Interviewer: How does a small helical protein grip a surface that mixes exposed backbone, aromatic rings and acidic loops? That is the problem posed by this site on a type II toxin-antitoxin system HicB family antitoxin from Herbaspirillum.

The target sequence is: MELLLAIQKDENSVFGVTVPAIEGCFSWGDTLEEAVKNARDAIEMHLDATLEIGGEIGIANVELDEVKRNFENAHFVFIEIDDRKVDRSPERINISVPRFVLNKIDDYVETRHESRSGFLARAALRTISEESDIDNTTHAPA

The starting minibinder, of 82 residues, is: SRRRRGGRSLLRLVFLHNLINVVTMFAKGNSVAPQMMEEIARRAKQFDIEELIEELEEMKEEAPEEQREAIERAIEFLRSLQ

Modelled complex:
């Protein structure tokens, strides 16, 4: 997806970046190029956090003329963001699952107004989130 | 380093990252940072402010010295909201 950045800099200050489509998404840099790179990282952090908790992706439609009125003296840049991780479009797949596991799934969802596919997607996202939290040693230099 | 567990929200971490960015912009004289701080103040109400401060204190202990002032400013900002 393409997202608009509003980049503002006063004399003797850093470049400040606002993402009009995403409330609370800010970054900065000493150069324009650095500010844009950091804005990309901030956007991806926002998408990751929103997706992980199963929340709605808070990306608003924004009109350039409206944004120009709200961000006086800004540089405006469009950036491309890889949105495949937030693509909610369903895809039909064929899988093989041990019958006893499928029976457990079907028993579970029967009373919850949830589909077999909905359960599998939710369970997969939960498991991925938990394993990401376990990978904690980061690359800290010590 | 203790590994935290129990479903700590990535939204909290993203919020703290944005807070540190805004207070840094403000300290560096960016004239739109005050408006961003107003938005941050509204969003902070969605969290437990004392818990945010505790997390920032932990981050400060492990941060390089050049980042500690920005984290301290973030802590002071959150305390001003209480």
């Amino acid at each position: 997806m393409e997202l608009l950045l509003a980049i503002q800099k006063d004399e003797n200050s850093v470049f400040g970046v606002t993402v009009p489509a995403i409330e609370g998404c800010f970054s900065w840099g000493d150069t324009l190029e650095e500010a844009v790179k950091n804005a990309r990282d901030a956007i991806e952090m926002h998408l990751d956090a929103t997706l992980e908790i199963g929340g709605e992706i808070g990306i608003a439609n924004v009109e350039l003329d409206e944004v120009k009125r709200n961000f006086e003296n800004a540089h405006f840049v469009f950036i491309e963001i890889d949105d495949r991780k937030v693509d909610r479009s369903p895809e039909r797949i064929n899988i093989s699952v041990p019958r006893f596991v499928l029976n457990k799934i079907d028993d579970y969802v029967e009373t919850r107004h949830e589909s077999r596919s909905g359960f599998l997607a939710r369970a997969a996202l939960r498991t991925i989130s938990e394993e990401s939290d376990i990978d904690n040693t980061t690359h800290a230099p010590a | 380093s203790r590994r935290r567990r129990g479903g700590r929200s990535l939204l909290r971490l993203v919020f703290l990252h944005n807070l540190i960015n805004v207070v840094t912009m403000f300290a560096k004289g960016n004239s739109v940072a005050p408006q961003m701080m107003e938005e941050i103040a509204r969003r902070a109400k969605q969290f437990d402010i004392e818990e945010l401060i505790e997390e920032l204190e932990e981050m400060k202990e492990e941060a390089p010295e050049e980042q500690r002032e920005a984290i301290e400013r973030a802590i002071e900002f959150l305390r001003s909201l209480q």

Designer: Its first helix runs along a target helix and strand, while a loop and a second helix cover the neighbouring surface. All structures and binding effects here are inferred by computation, not observed.

Interviewer: What does p.Ser9Gly do? This first-helix serine has no lasting target contact.

Designer: Predicted binding is unchanged, so the starting design remains the reference. Glycine makes no steady contact either, though binder Asn30 loses its hydrogen bond to the backbone of target Val14.

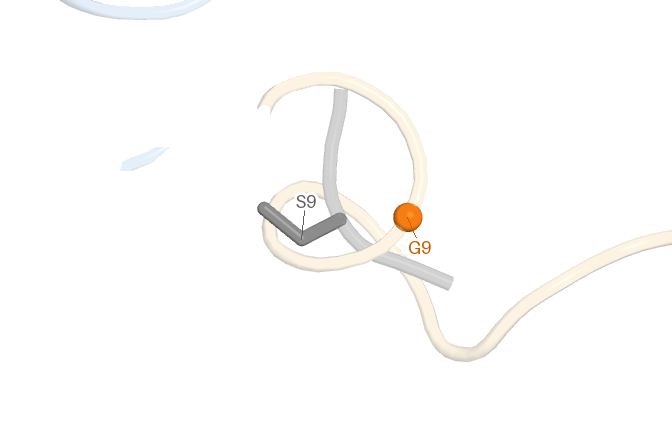
Close-up of p.Ser9Gly, with the old binder laid onto the new pose, old residue gray and new orange; target residues, otherwise blue, are too distant to draw. The close-ups each come from a single predicted structure, whose polar contacts are dashed; some don't hold up in repeat predictions, and the text doesn't count them.

Interviewer: And p.Asn18Trp + p.Met36Trp? Binder Asn18 hydrogen-bonds to the backbone of target Gly24 and Phe26, and binder Met36, in the second helix, rests against that phenylalanine.

Designer: The variant ranks lower and has no reliable placement. Two bulky rings may crowd the strand, but their effects cannot be separated.

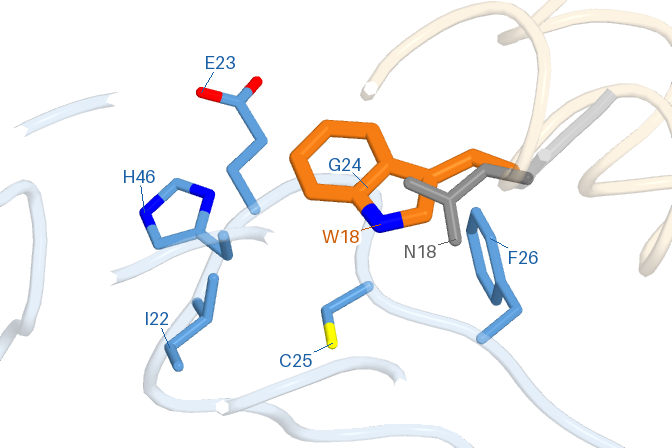
The p.Asn18Trp edit beside target Gly24, Cys25 and Phe26.

Interviewer: What about p.Val14Ile, where the binder's valine meets Met45 on the target helix?

Designer: It is predicted to impair binding. The new contacts are uncertain; perhaps there is no room for another carbon.

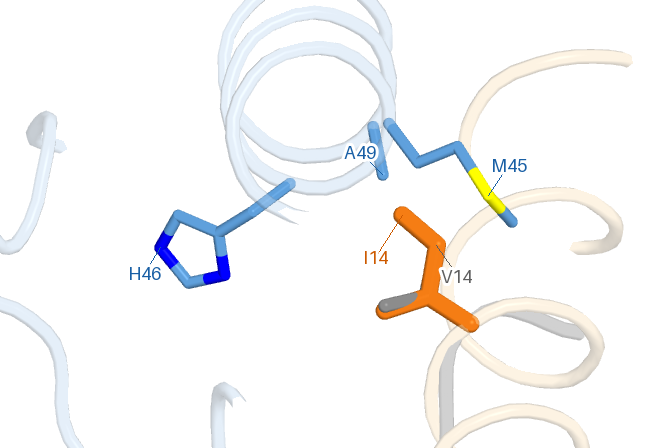
The p.Val14Ile variant laid onto the earlier pose, near target Met45, His46 and Ala49.

Interviewer: Take p.Asn18Lys + p.Asn21Gln. Both asparagines bond to the target backbone, and binder Asn21 also touches target Ser27 and Trp28.

Designer: Predicted binding is greatly reduced, with no dependable pose. Longer side chains plausibly overshoot the backbone groups that the short amides reach.

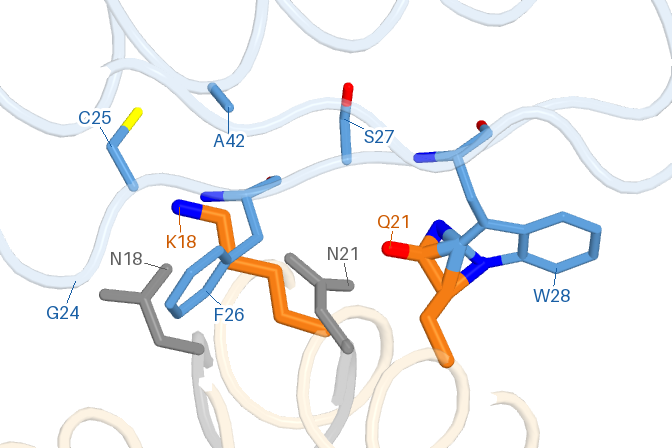
The p.Asn18Lys + p.Asn21Gln edits along target Gly24 through Trp28.

Interviewer: In the binder's loop, Gly29 only grazes target Asp10 and Ser13. How does p.Gly29Tyr fare?

Designer: It is expected to be a weaker binder. Its position is unresolved, but the loop may need glycine's backbone freedom.

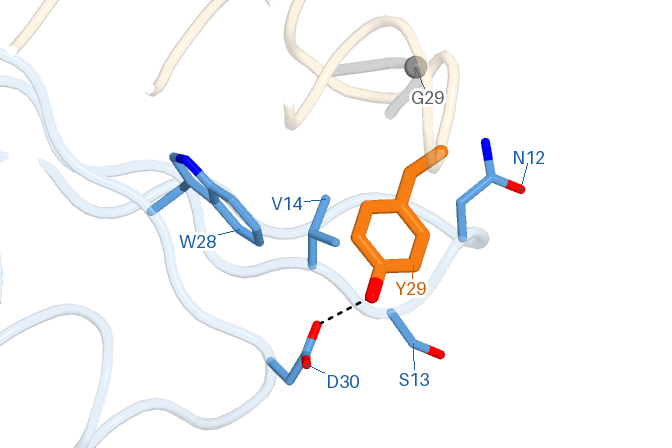
The p.Gly29Tyr edit near target Asn12, Ser13 and Val14.

Interviewer: And p.Arg3Leu, near the binder's N-terminus, where arginine has no steady partner?

Designer: It ranks about the same, and leucine finds no partner either.

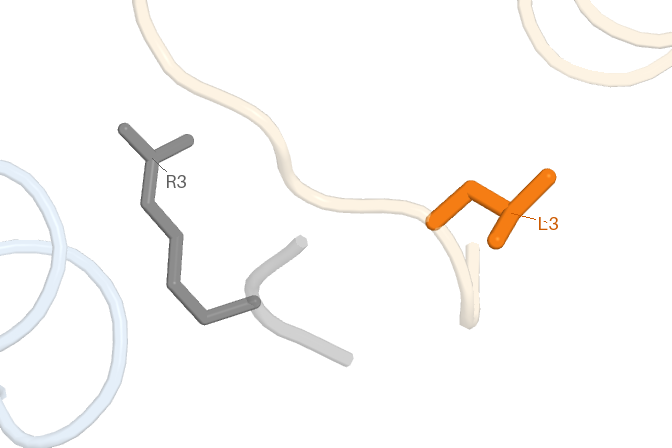
The p.Arg3Leu edit, with the old binder laid onto the new pose and no target residue nearby.

Interviewer: What of p.Asn30Asp? This loop asparagine hydrogen-bonds to the backbone of target Gln8 and Val14.

Designer: The variant ranks far lower and cannot be placed with confidence. Aspartate lacks the amide's hydrogen-bond donor, and its charge may be unwelcome near target Asp10.

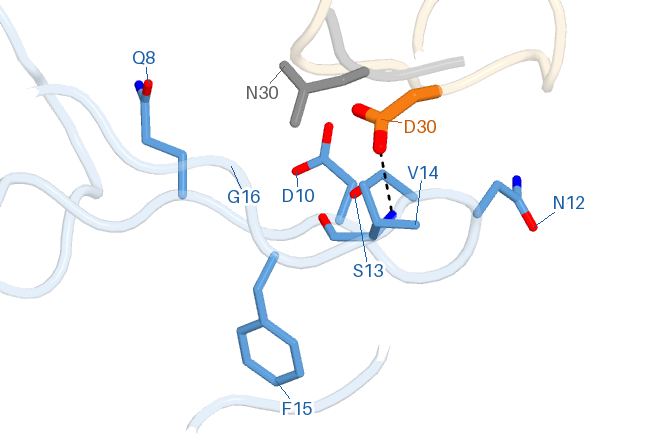
The p.Asn30Asp edit among target Gln8, Asp10 and Val14.

Interviewer: Does p.Arg3Ser, at that unengaged arginine, matter?

Designer: Predicted binding is essentially unchanged. Serine also forms no lasting contact, suggesting that this position lies outside the interface.

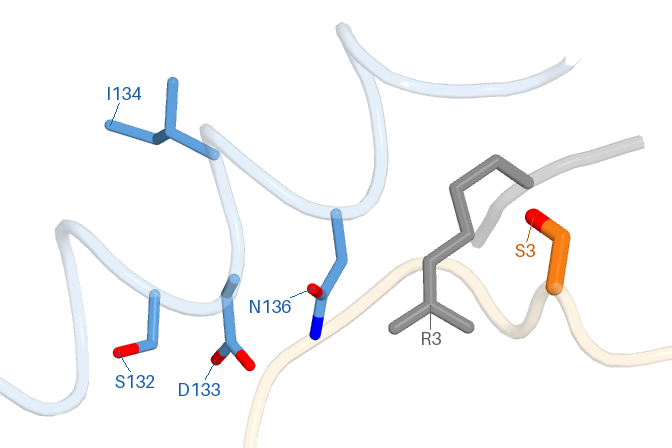
The p.Arg3Ser edit with target Ser132, Asp133, Ile134 and Asn136.

Interviewer: Consider p.Asn21Phe. The asparagine bonds to the backbone of target Phe26 and lies against target Ser27 and Trp28.

Designer: That is predicted to impair binding severely. No clear pose emerges, but phenylalanine's ring cannot make that hydrogen bond, and aromatic neighbours apparently do not compensate.

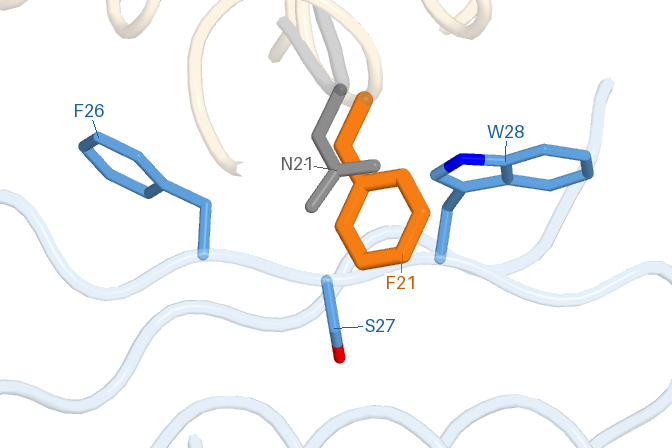
The p.Asn21Phe edit beside target Phe26, Ser27 and Trp28.

Interviewer: And p.Leu10Ile, where leucine sits against target Ala49 and Glu52?

Designer: It ranks level with the reference and is not kept. Isoleucine retains only the alanine contact, so touching the glutamate seems dispensable.

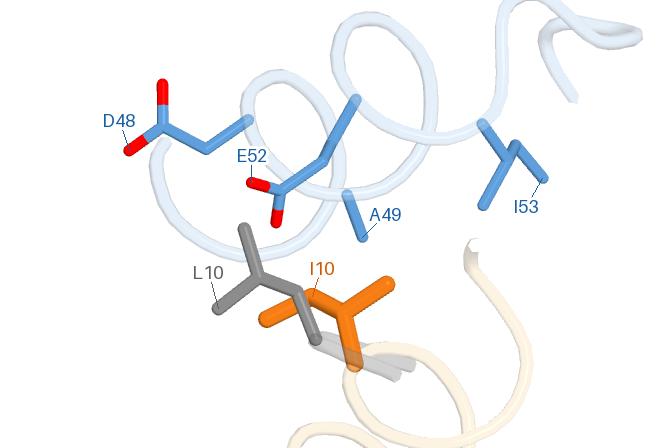
The p.Leu10Ile edit facing target Ala49, Glu52 and Ile53.

Interviewer: What about p.Asn21Glu + p.Glu39His? Besides the strand-binding asparagine, this replaces a second-helix glutamate that bonds to the backbone of target Gly24, close to the like-charged target Glu23.

Designer: Expect a much weaker binder, with uncertain contacts. Glutamate at binder position 21 may suit the target backbone poorly, though the histidine could share the blame.

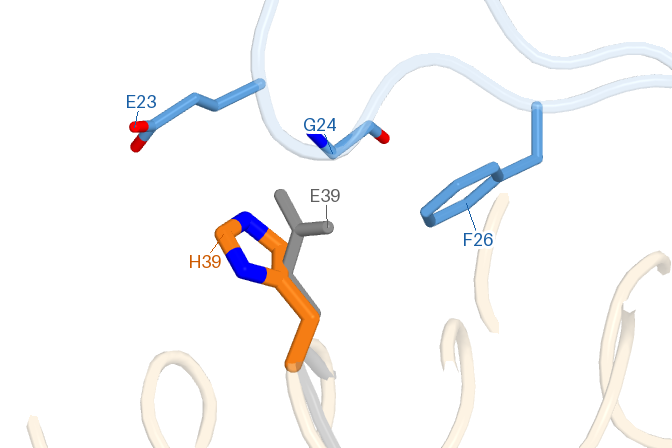
The p.Glu39His edit, with the variant laid onto the earlier pose, near target Glu23, Gly24 and Phe26.

Interviewer: And p.Asn21Tyr + p.Glu39Arg, replacing those same two backbone partners?

Designer: Predicted binding is reduced, and the pose is again doubtful. Arginine could complement target Glu23, but any benefit may be outweighed by losing the asparagine. The reference is still the starting design.

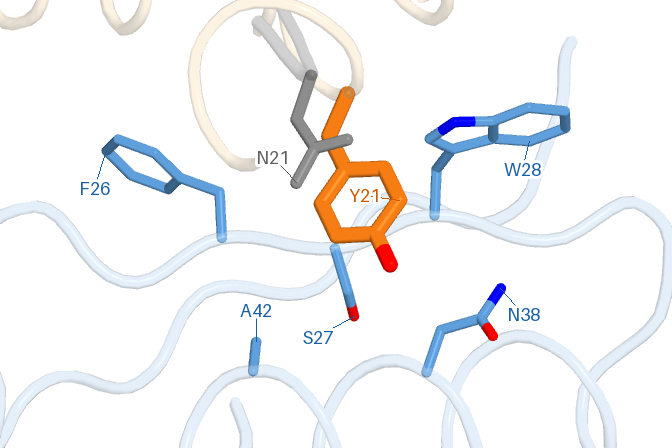
The p.Asn21Tyr edit near target Phe26, Ser27 and Trp28.

Interviewer: How about p.Asn30Leu, at the asparagine that bonds to the backbone of target Gln8 and Val14?

Designer: Predicted binding is greatly improved, and this variant becomes the reference. Leucine nestles against target Lys9 and Ser13, while binder Met25 gains contact with target Ser27. Nonpolar packing may be worth more here than hydrogen bonds that compete with water.

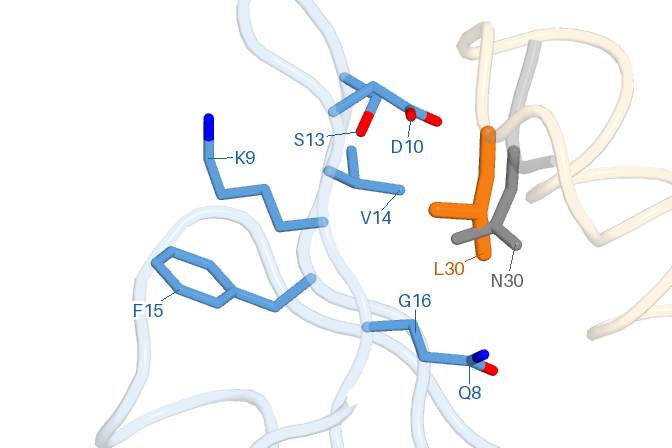
The p.Asn30Leu edit among target Gln8, Lys9, Ser13 and Val14.

Interviewer: What does p.Leu30Asn + p.Glu39Gln do? The leucine touches target Lys9 and Ser13; the glutamate bonds to target Gly24 and leans on target Phe26.

Designer: It ranks far lower, so leucine stays. Asparagine bonds to the backbone of target Val14, and glutamine keeps the glutamate's contacts. Binder Asn21 and Met25 lose touch with target Ser27, and the salt bridge to target Glu23 passes from binder Arg43 to Arg42. Reverting position 30 is the likely cause, given its effect alone, though glutamine may contribute.

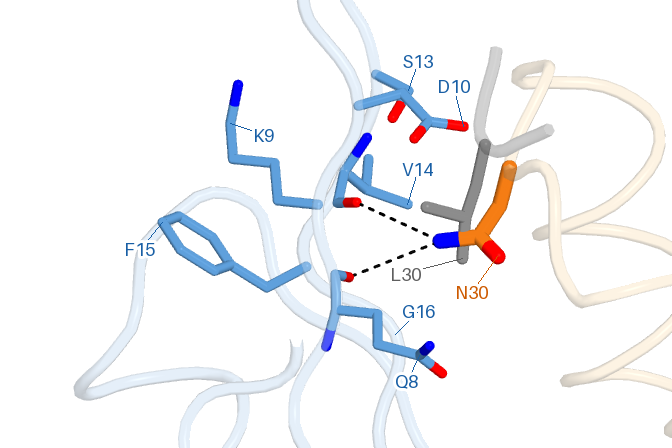
The p.Leu30Asn edit near target Lys9, Ser13 and Val14.

Interviewer: And p.Leu30Glu + p.Ser31Asn? Next to that same leucine, binder Ser31 hydrogen-bonds to target Asp10 through both backbone and side chain.

Designer: The pair is predicted to impair binding sharply, leaving no trustworthy pose. As with aspartate, an acid at position 30 may repel target Asp10, but losing the serine could also matter.

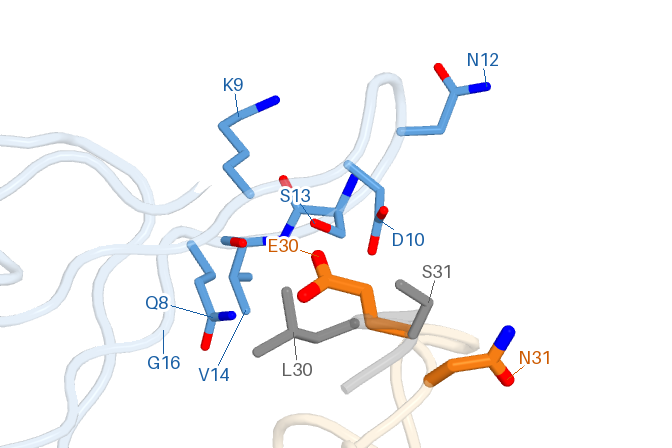
The p.Leu30Glu + p.Ser31Asn variant laid onto the earlier pose, near target Lys9, Asp10 and Ser13.

Interviewer: What about p.Ala27Met + p.Arg43Leu? The first-helix alanine has no stable contact, while the second-helix arginine touches target Gly24 and forms a salt bridge with target Glu23.

Designer: This variant ranks higher and becomes the reference. Methionine makes no steady target contact. Leucine lies against target Glu23 without the salt bridge, binder Glu39 now packs there too, and binder Asn21 loses contact with target Ser27. These shifts do not clearly explain the gain, and neither edit can be credited alone.

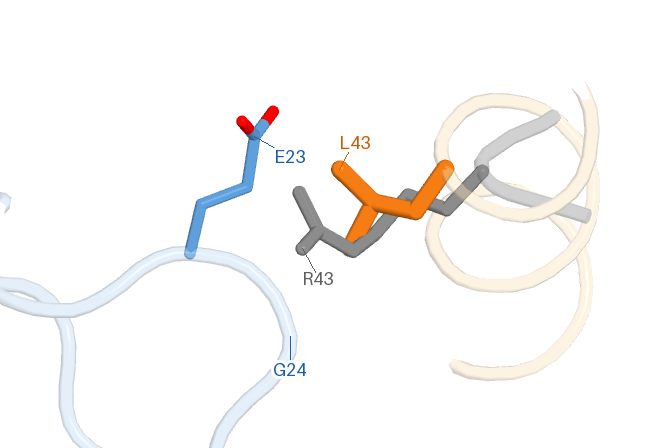
The p.Arg43Leu edit beside target Glu23 and Gly24.

Interviewer: Which design ranks highest overall?

Designer: The one carrying p.Ala27Met + p.Asn30Leu + p.Arg43Leu. It is expected to be a much stronger binder than the start, and its interface is modelled with confidence.

Its sequence is: SRRRRGGRSLLRLVFLHNLINVVTMFMKGLSVAPQMMEEIARLAKQFDIEELIEELEEMKEEAPEEQREAIERAIEFLRSLQ

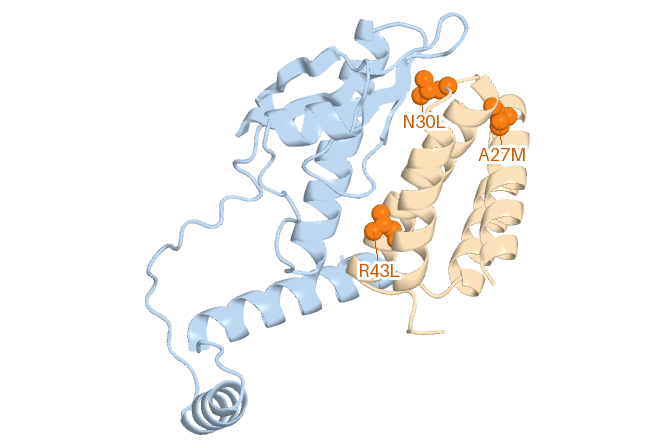
The whole final complex, target pale blue and binder pale orange, with side chains that differ from the start as orange spheres.

Interviewer: So what does this target want from a binder?

Designer: The predictions favor short amides at binder positions 18 and 21, bonding to the target backbone at Gly24 and Phe26. Around them, binder Val22, Met36 and Ile40 cover target Phe26, while binder Thr24, Met25 and Lys28 cover target Trp28. Against the target helix, binder position 14 does better with valine than isoleucine, whereas position 10 accepts leucine or isoleucine.

In the binder's loop, they favor leucine at 30, the clearest single gain, flanked by glycine at 29 and a serine at 31 that bonds to target Asp10. Binder Met27 and Leu43 are supported only as a pair. They argue against acids at 30, tyrosine at 29, and longer or aromatic side chains in place of the two strand-binding asparagines.